Scientist: The starting design is an 81-residue minibinder: SDERKDAIRALIRRARELIRAYTGDSEAGRPVLKAVRQAMRRARRLLRRAEEGEVDEEDLEEAMVRLLIAIHRLKKLLRDS

Its target is a DUF1858 domain-containing protein from a Nitrospirota bacterium: MLYNMPVPDGINADTKVSTLFREYPETIDYLLSLGLCECKDTIVMALKEVAKEKGMDLDKLLREVKSRVR

Co-folded model of the target and the binder:
């Protein structure tokens, strides 16, 4: 079986936190360190919404998330 | 959805396997195990309600995420022990 997931191209501004927890468990510790909770309010947020909510540079957030995925 | 319920069932099985593999008795390990068992209990309760035909998809997603996080932390504990 050839399965080639395009990491980090599969992670963008529209990627939801729940998808990251499910698909890229390497990101869990970082995402929780941002003050996100394990609740419904967090799991529906896209990364662009996380950046806005936490006052973060979206490009920096994307880079940090992608750097933890291999 | 059936796919989400199946994923939750698989995570519960995974969590049981990891709990059985953990032989430590550290202060750091106790809350990790408690969180895994709590996430499993919540997920099982929700799956039983789903068999009755009443399911909120966001509740299923939240249960799945809580399992994923708890399993992640237990796997780290096993790796470090």

How does the binder sit?

Colleague: Its third helix lies against the target. Binder V65, L68 and I69 surround target F21, while charged side chains pair with target R22, D29, E38 and K40. All structures and effects here come from computational prediction, not measurement.

Scientist: What do binder mutations R66→K, L68→A and I69→L do? R66 pairs with target E38, L68 touches target F21 and R22, and I69 meets target F21, I28, L32 and E38.

Colleague: Together they are predicted to be neutral, so the starting design remains the parent, the best so far. K66 touches E38 without a salt bridge, A68 keeps only F21, and L69 keeps F21 and E38. Binder V65 gains E38, perhaps compensating.

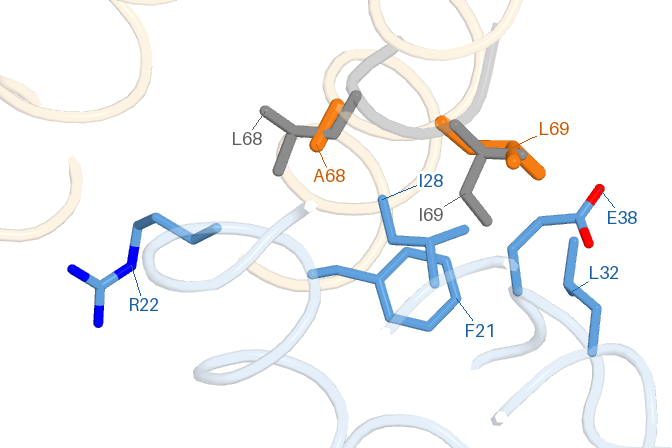
I69→L and L68→A, with old side chains gray, new ones orange, and target F21, R22, I28, L32 and E38 blue. Here and below, any dashes link polar atoms that lie close in one sampled model; some don't hold up in repeat predictions, and the text doesn't count them.

Scientist: And E62→F? The glutamate rests against target K40.

Colleague: It ranks better and becomes the parent. The ring spreads across target E38, C39, K40 and I43. That broader packing probably outweighs the contacts lost by binder D56, E58 and R66.

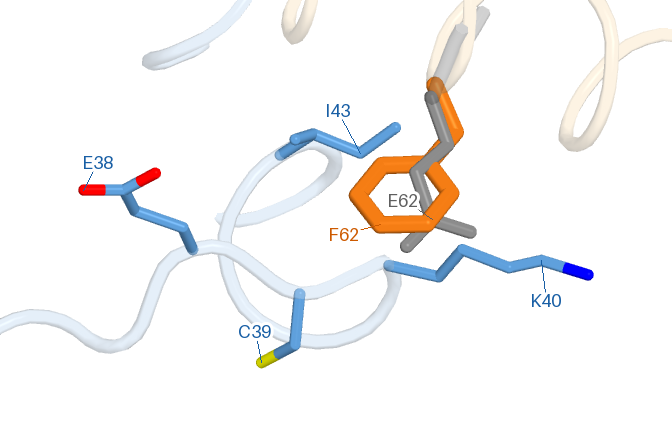
E62→F beside target E38, C39, K40 and I43.

Scientist: What about S26→T, E58→L and E61→L? Loop residue S26 has no steady partner, E58 touches target V44, and E61 meets target I43, hydrogen-bonds to S18 and pairs with R22.

Colleague: The combination is computed to be favorable and is carried forward. L58 lies against target K40, and L61 against S18 and I43. Leucines may cost less to bury here than charged glutamates, though no single mutation can be credited.

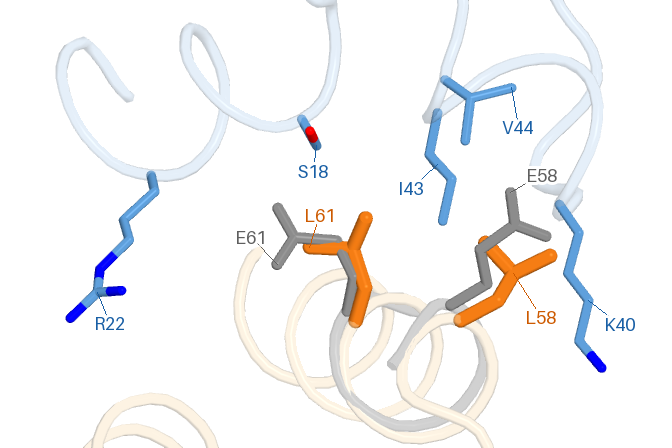
E61→L and E58→L with target S18, R22, K40, I43 and V44.

Scientist: How do L61→I, F62→E and D80→Q fare? L61 touches target S18 and I43, F62 covers target E38 through K40 plus I43, and D80 has no lasting contact.

Colleague: This variant ranks worse. I61 loses S18 and E62 keeps only K40, although binder V65 and R66 pick up E38 as R73 releases it. Reduced packing at 61 or 62 may be responsible.

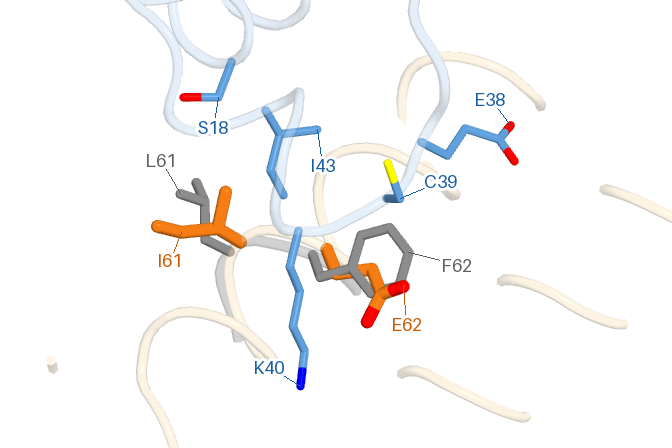
F62→E and L61→I near target S18, E38, C39, K40 and I43.

Scientist: Take R42→E in the second helix, E54→P in a loop, and I69→V. Only I69 has steady contacts, with target F21 and E38.

Colleague: They are predicted to be harmless but bring no gain, so the parent stays. The shorter valine keeps only F21, suggesting that this position need not reach E38.

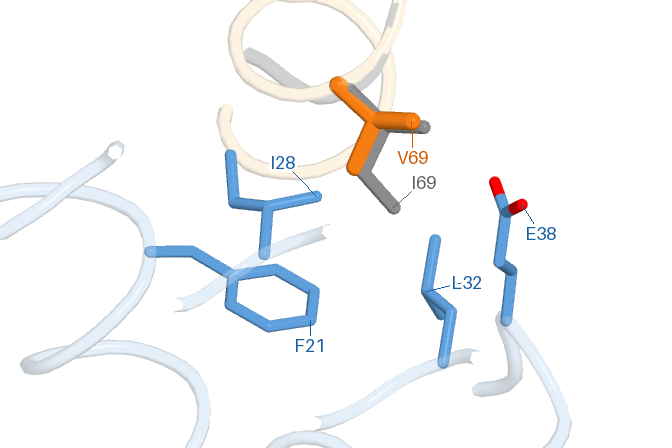
I69→V with target F21, I28, L32 and E38.

Scientist: What happens with L61→F, where leucine sits against target S18 and I43?

Colleague: It is predicted to be strongly deleterious. The binder can no longer be placed reliably, plausibly because the rigid ring is too bulky for that space.

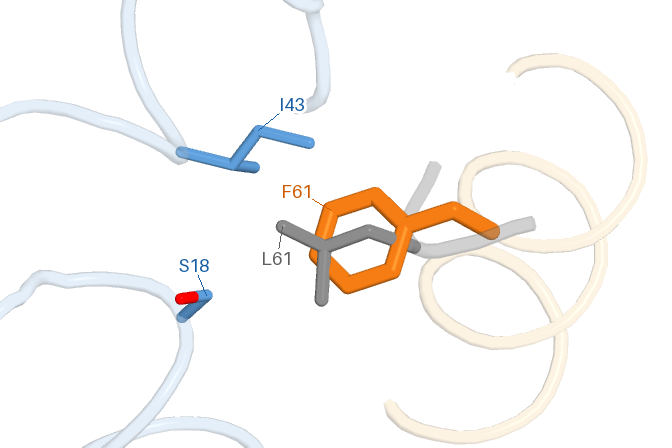
L61→F beside target S18 and I43.

Scientist: And L68→R with K76→F? L68 contacts target F21 and R22, and K76 pairs with target D29.

Colleague: The pair ranks far worse, and the binding arrangement becomes uncertain. Arginine would put positive charge beside target R22, while phenylalanine cannot form a salt bridge. Either could account for it.

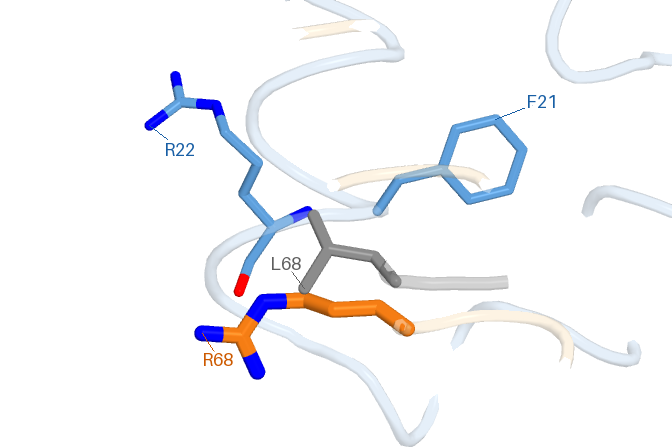
L68→R near target F21 and R22.

Scientist: What of F62→E, M64→L and L68→I? F62 spans target E38 through K40 and I43, M64 touches target R22, and L68 touches target F21 and R22.

Colleague: They are predicted to be beneficial, giving a new parent. E62 keeps only K40, L64 and I68 retain their partners, binder L58 gains target I43, and binder V65 and R66 pack against target E38. The helix may seat more snugly. Since F62→E also appears in a losing variant, its effect cannot be separated from its companions.

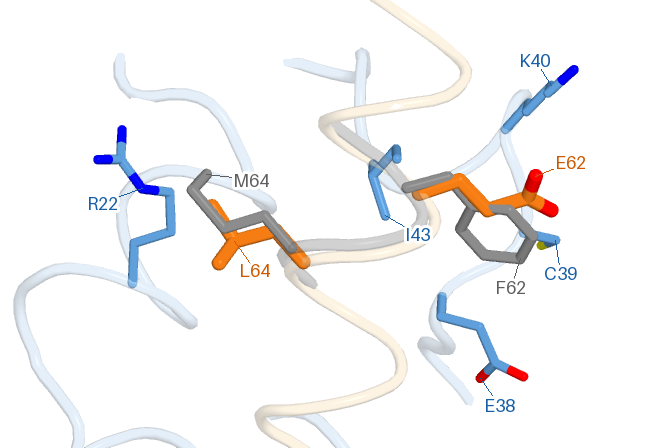
F62→E and M64→L with target R22, E38, C39, K40 and I43.

Scientist: Consider L58→F, H72→F and R73→G. L58 touches target K40 and I43, H72 meets target I28 and hydrogen-bonds to D29, and R73 grazes target L32.

Colleague: That set is computed to be highly unfavorable, and no dependable placement emerges. Phenylalanine cannot supply the histidine's hydrogen bond, glycine may loosen the helix, and F58 may crowd its neighbors.

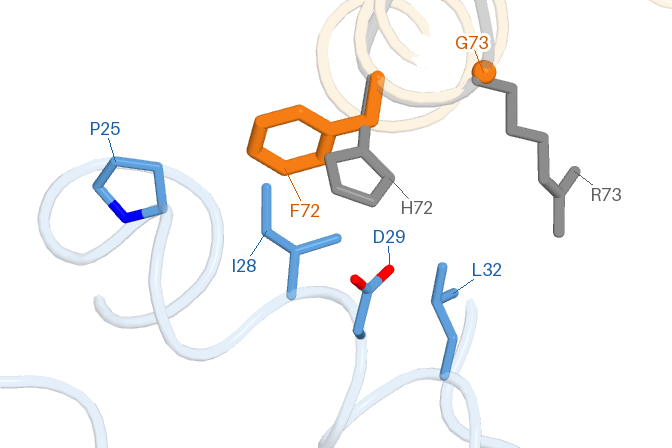
H72→F and R73→G, overlaid on the parent's pose, with target P25, I28, D29 and L32.

Scientist: How about R4→Y and A21→L in the binder's first helix? Neither old residue consistently touches the target.

Colleague: The pair is predicted to be helpful, and both join the parent. Y4 leans on target R22, and binder E3 gains a salt bridge to the same arginine. This extra foothold may explain the gain, though L21, with no steady target contact, could contribute through the fold.

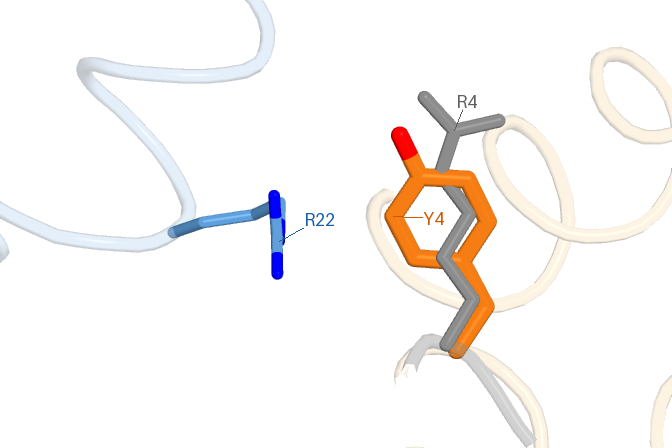
R4→Y beside target R22.

Scientist: What does L64→F do? That leucine also touches target R22.

Colleague: It ranks far worse. F64 still reaches R22, but binder E3 loses its salt bridge and binder I68 loses both target F21 and R22. The larger ring seems to displace its neighbors.

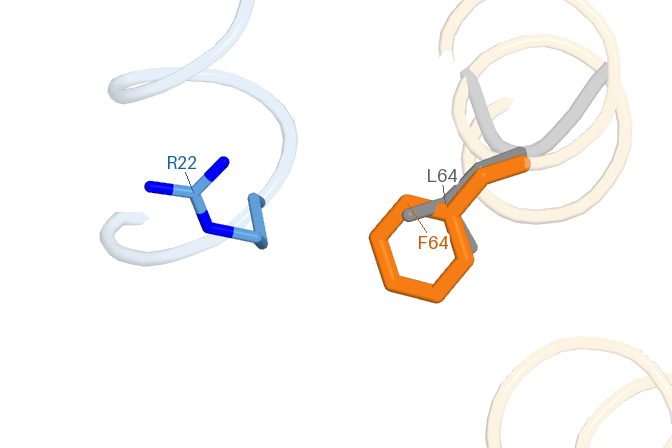
L64→F beside target R22.

Scientist: And L64→E with R66→H? L64 rests on target R22, and R66 pairs with target E38.

Colleague: These are predicted to be harmful. E64 forms a salt bridge with R22, H66 hydrogen-bonds to the E38 backbone, and binder R73 pairs with E38. However, binder E3 and Y4 leave R22, and L58 leaves target I43. The new polar contacts apparently do not repay those losses.

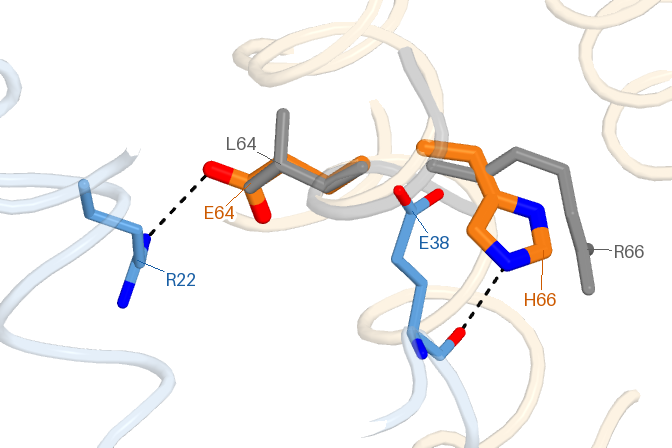
R66→H and L64→E with target R22 and E38.

Scientist: What about Y4→F, L58→R and E62→D? Y4 touches target R22, L58 touches target K40 and I43, and E62 also meets K40.

Colleague: The variant is computed to be very unfavorable. F4 only brushes R22, R58 shifts to target V44, and D62 keeps K40. Binder E3 and R66 lose their salt bridges, and V65 loses target E38. Several small losses probably add up.

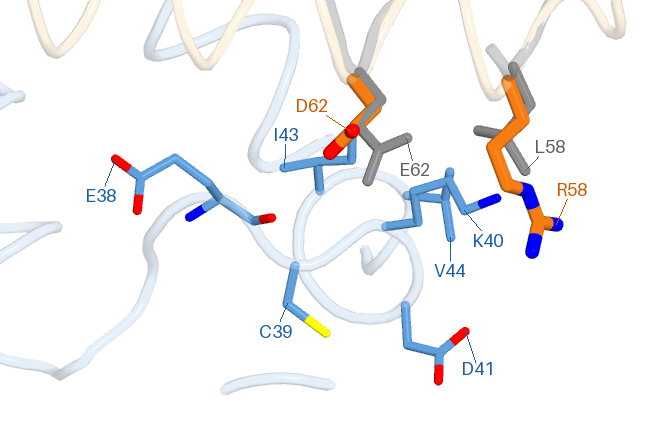
E62→D and L58→R among target E38, C39, K40, D41, I43 and V44.

Scientist: How does L61→R fare, replacing the leucine against target S18 and I43?

Colleague: It ranks far worse. The binder adopts another pose, with R61 pairing with target D41. A long, charged side chain probably cannot fit where leucine does, so a new salt bridge need not signal progress.

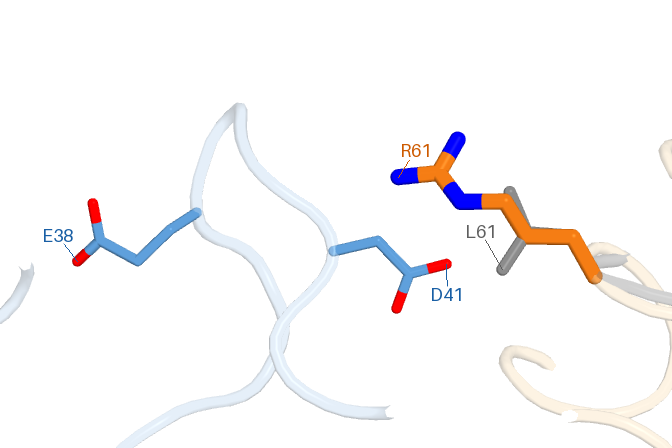
L61→R with target E38 and D41, the parent overlaid on the variant's pose.

Scientist: Take D59→S, I68→F and R73→K. D59 pairs with target K40, I68 contacts target F21 and R22, and R73 skims target L32.

Colleague: Together they are predicted to be very harmful. S59 hydrogen-bonds to K40, F68 keeps only R22, and K73 still skims L32. Binder E3 and Y4 both lose R22. A missing charge pair and crowding by the ring are plausible causes.

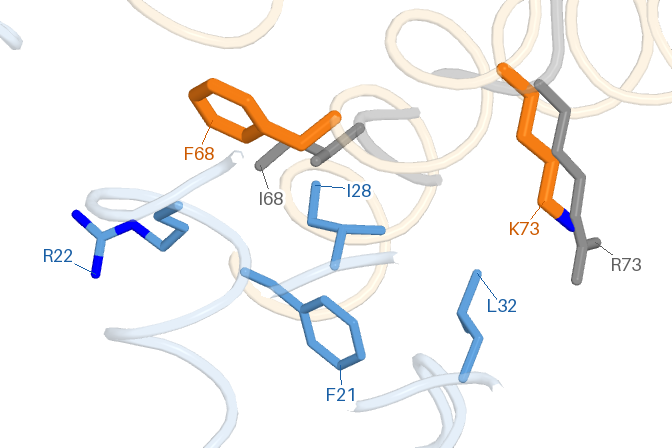
I68→F and R73→K near target F21, R22, I28 and L32.

Scientist: And D59→I alone, at the aspartate that pairs with target K40?

Colleague: It is predicted to be severely deleterious, leaving no trustworthy pose. Isoleucine cannot balance the lysine's charge, which suggests that this salt bridge helps position the binder.

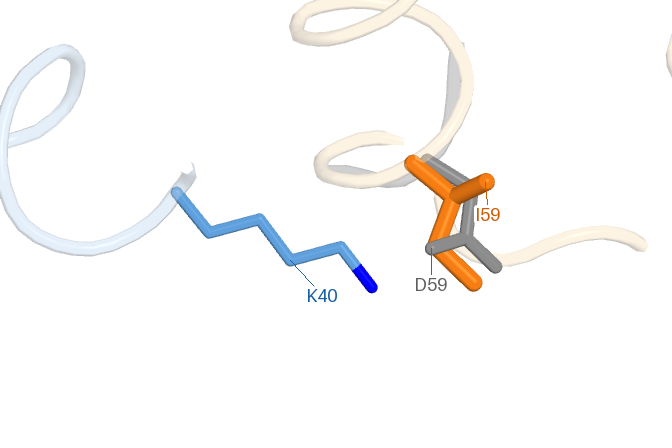
D59→I, overlaid on the parent's pose, beside target K40.

Scientist: What about R73→M alone? The arginine makes only glancing contact with target L32.

Colleague: The variant ranks far worse. The pose changes, and M73 has no steady partner. The parent's contacts do not explain so large an effect.

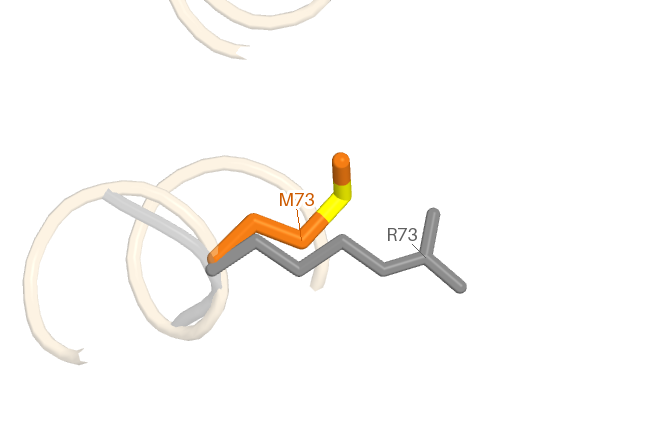
R73→M, with the parent overlaid on the variant's pose and no target residue close enough to draw.

Scientist: And L64→V, V65→R and R73→W? L64 touches target R22, V65 nestles among target S18, F21, E38 and I43, and R73 grazes target L32.

Colleague: They are computed to be strongly unfavorable. In an altered pose, V64 meets target I43, R65 hydrogen-bonds to the backbone of target C37, and W73 has no lasting contact. Arginine probably overfills the valine's site, but replacing R73 could also be responsible.

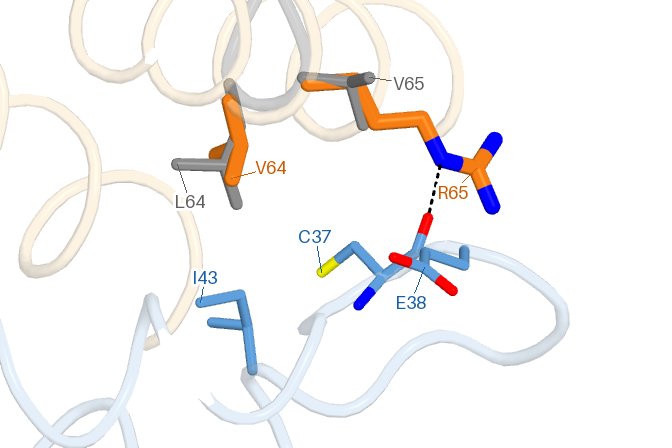
V65→R and L64→V with target C37, E38 and I43, the parent overlaid on the variant's pose.

Scientist: Which design is best overall?

Colleague: The parent carrying R4→Y, A21→L, S26→T, E58→L, E61→L, M64→L and L68→I. It ranks far better than the start and has a confidently predicted interface: SDEYKDAIRALIRRARELIRLYTGDTEAGRPVLKAVRQAMRRARRLLRRAEEGEVDELDLLEALVRLIIAIHRLKKLLRDS

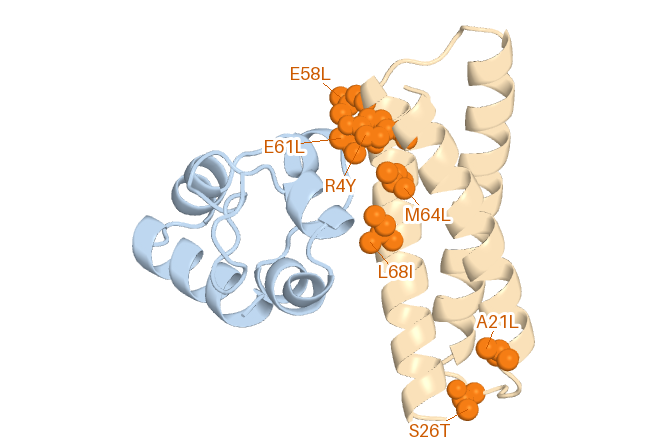
The whole final complex, with the target pale blue, the binder pale orange, and side chains that differ from the start as orange spheres.

Scientist: So what does this target want from a binder?

Colleague: The predictions favor a helical face of moderately sized aliphatic side chains. Binder L58 and L61 cover target I43, while binder V65, I68 and I69 surround target F21. Binder L64, Y4 and E3 gather around target R22, offering both packing and an opposite charge. Around that core, the best design keeps polar partners: binder D59 for target K40, R66 for target E38, and H72 and K76 for target D29.

The clearest warnings come from single mutations. The predictions disfavor phenylalanine at 61 or 64, arginine at 61 and isoleucine at 59, and they favor keeping R73 despite its minimal contact. Arginine at 65 or 68 and phenylalanine at 68 also look best avoided, though that evidence comes only from combinations.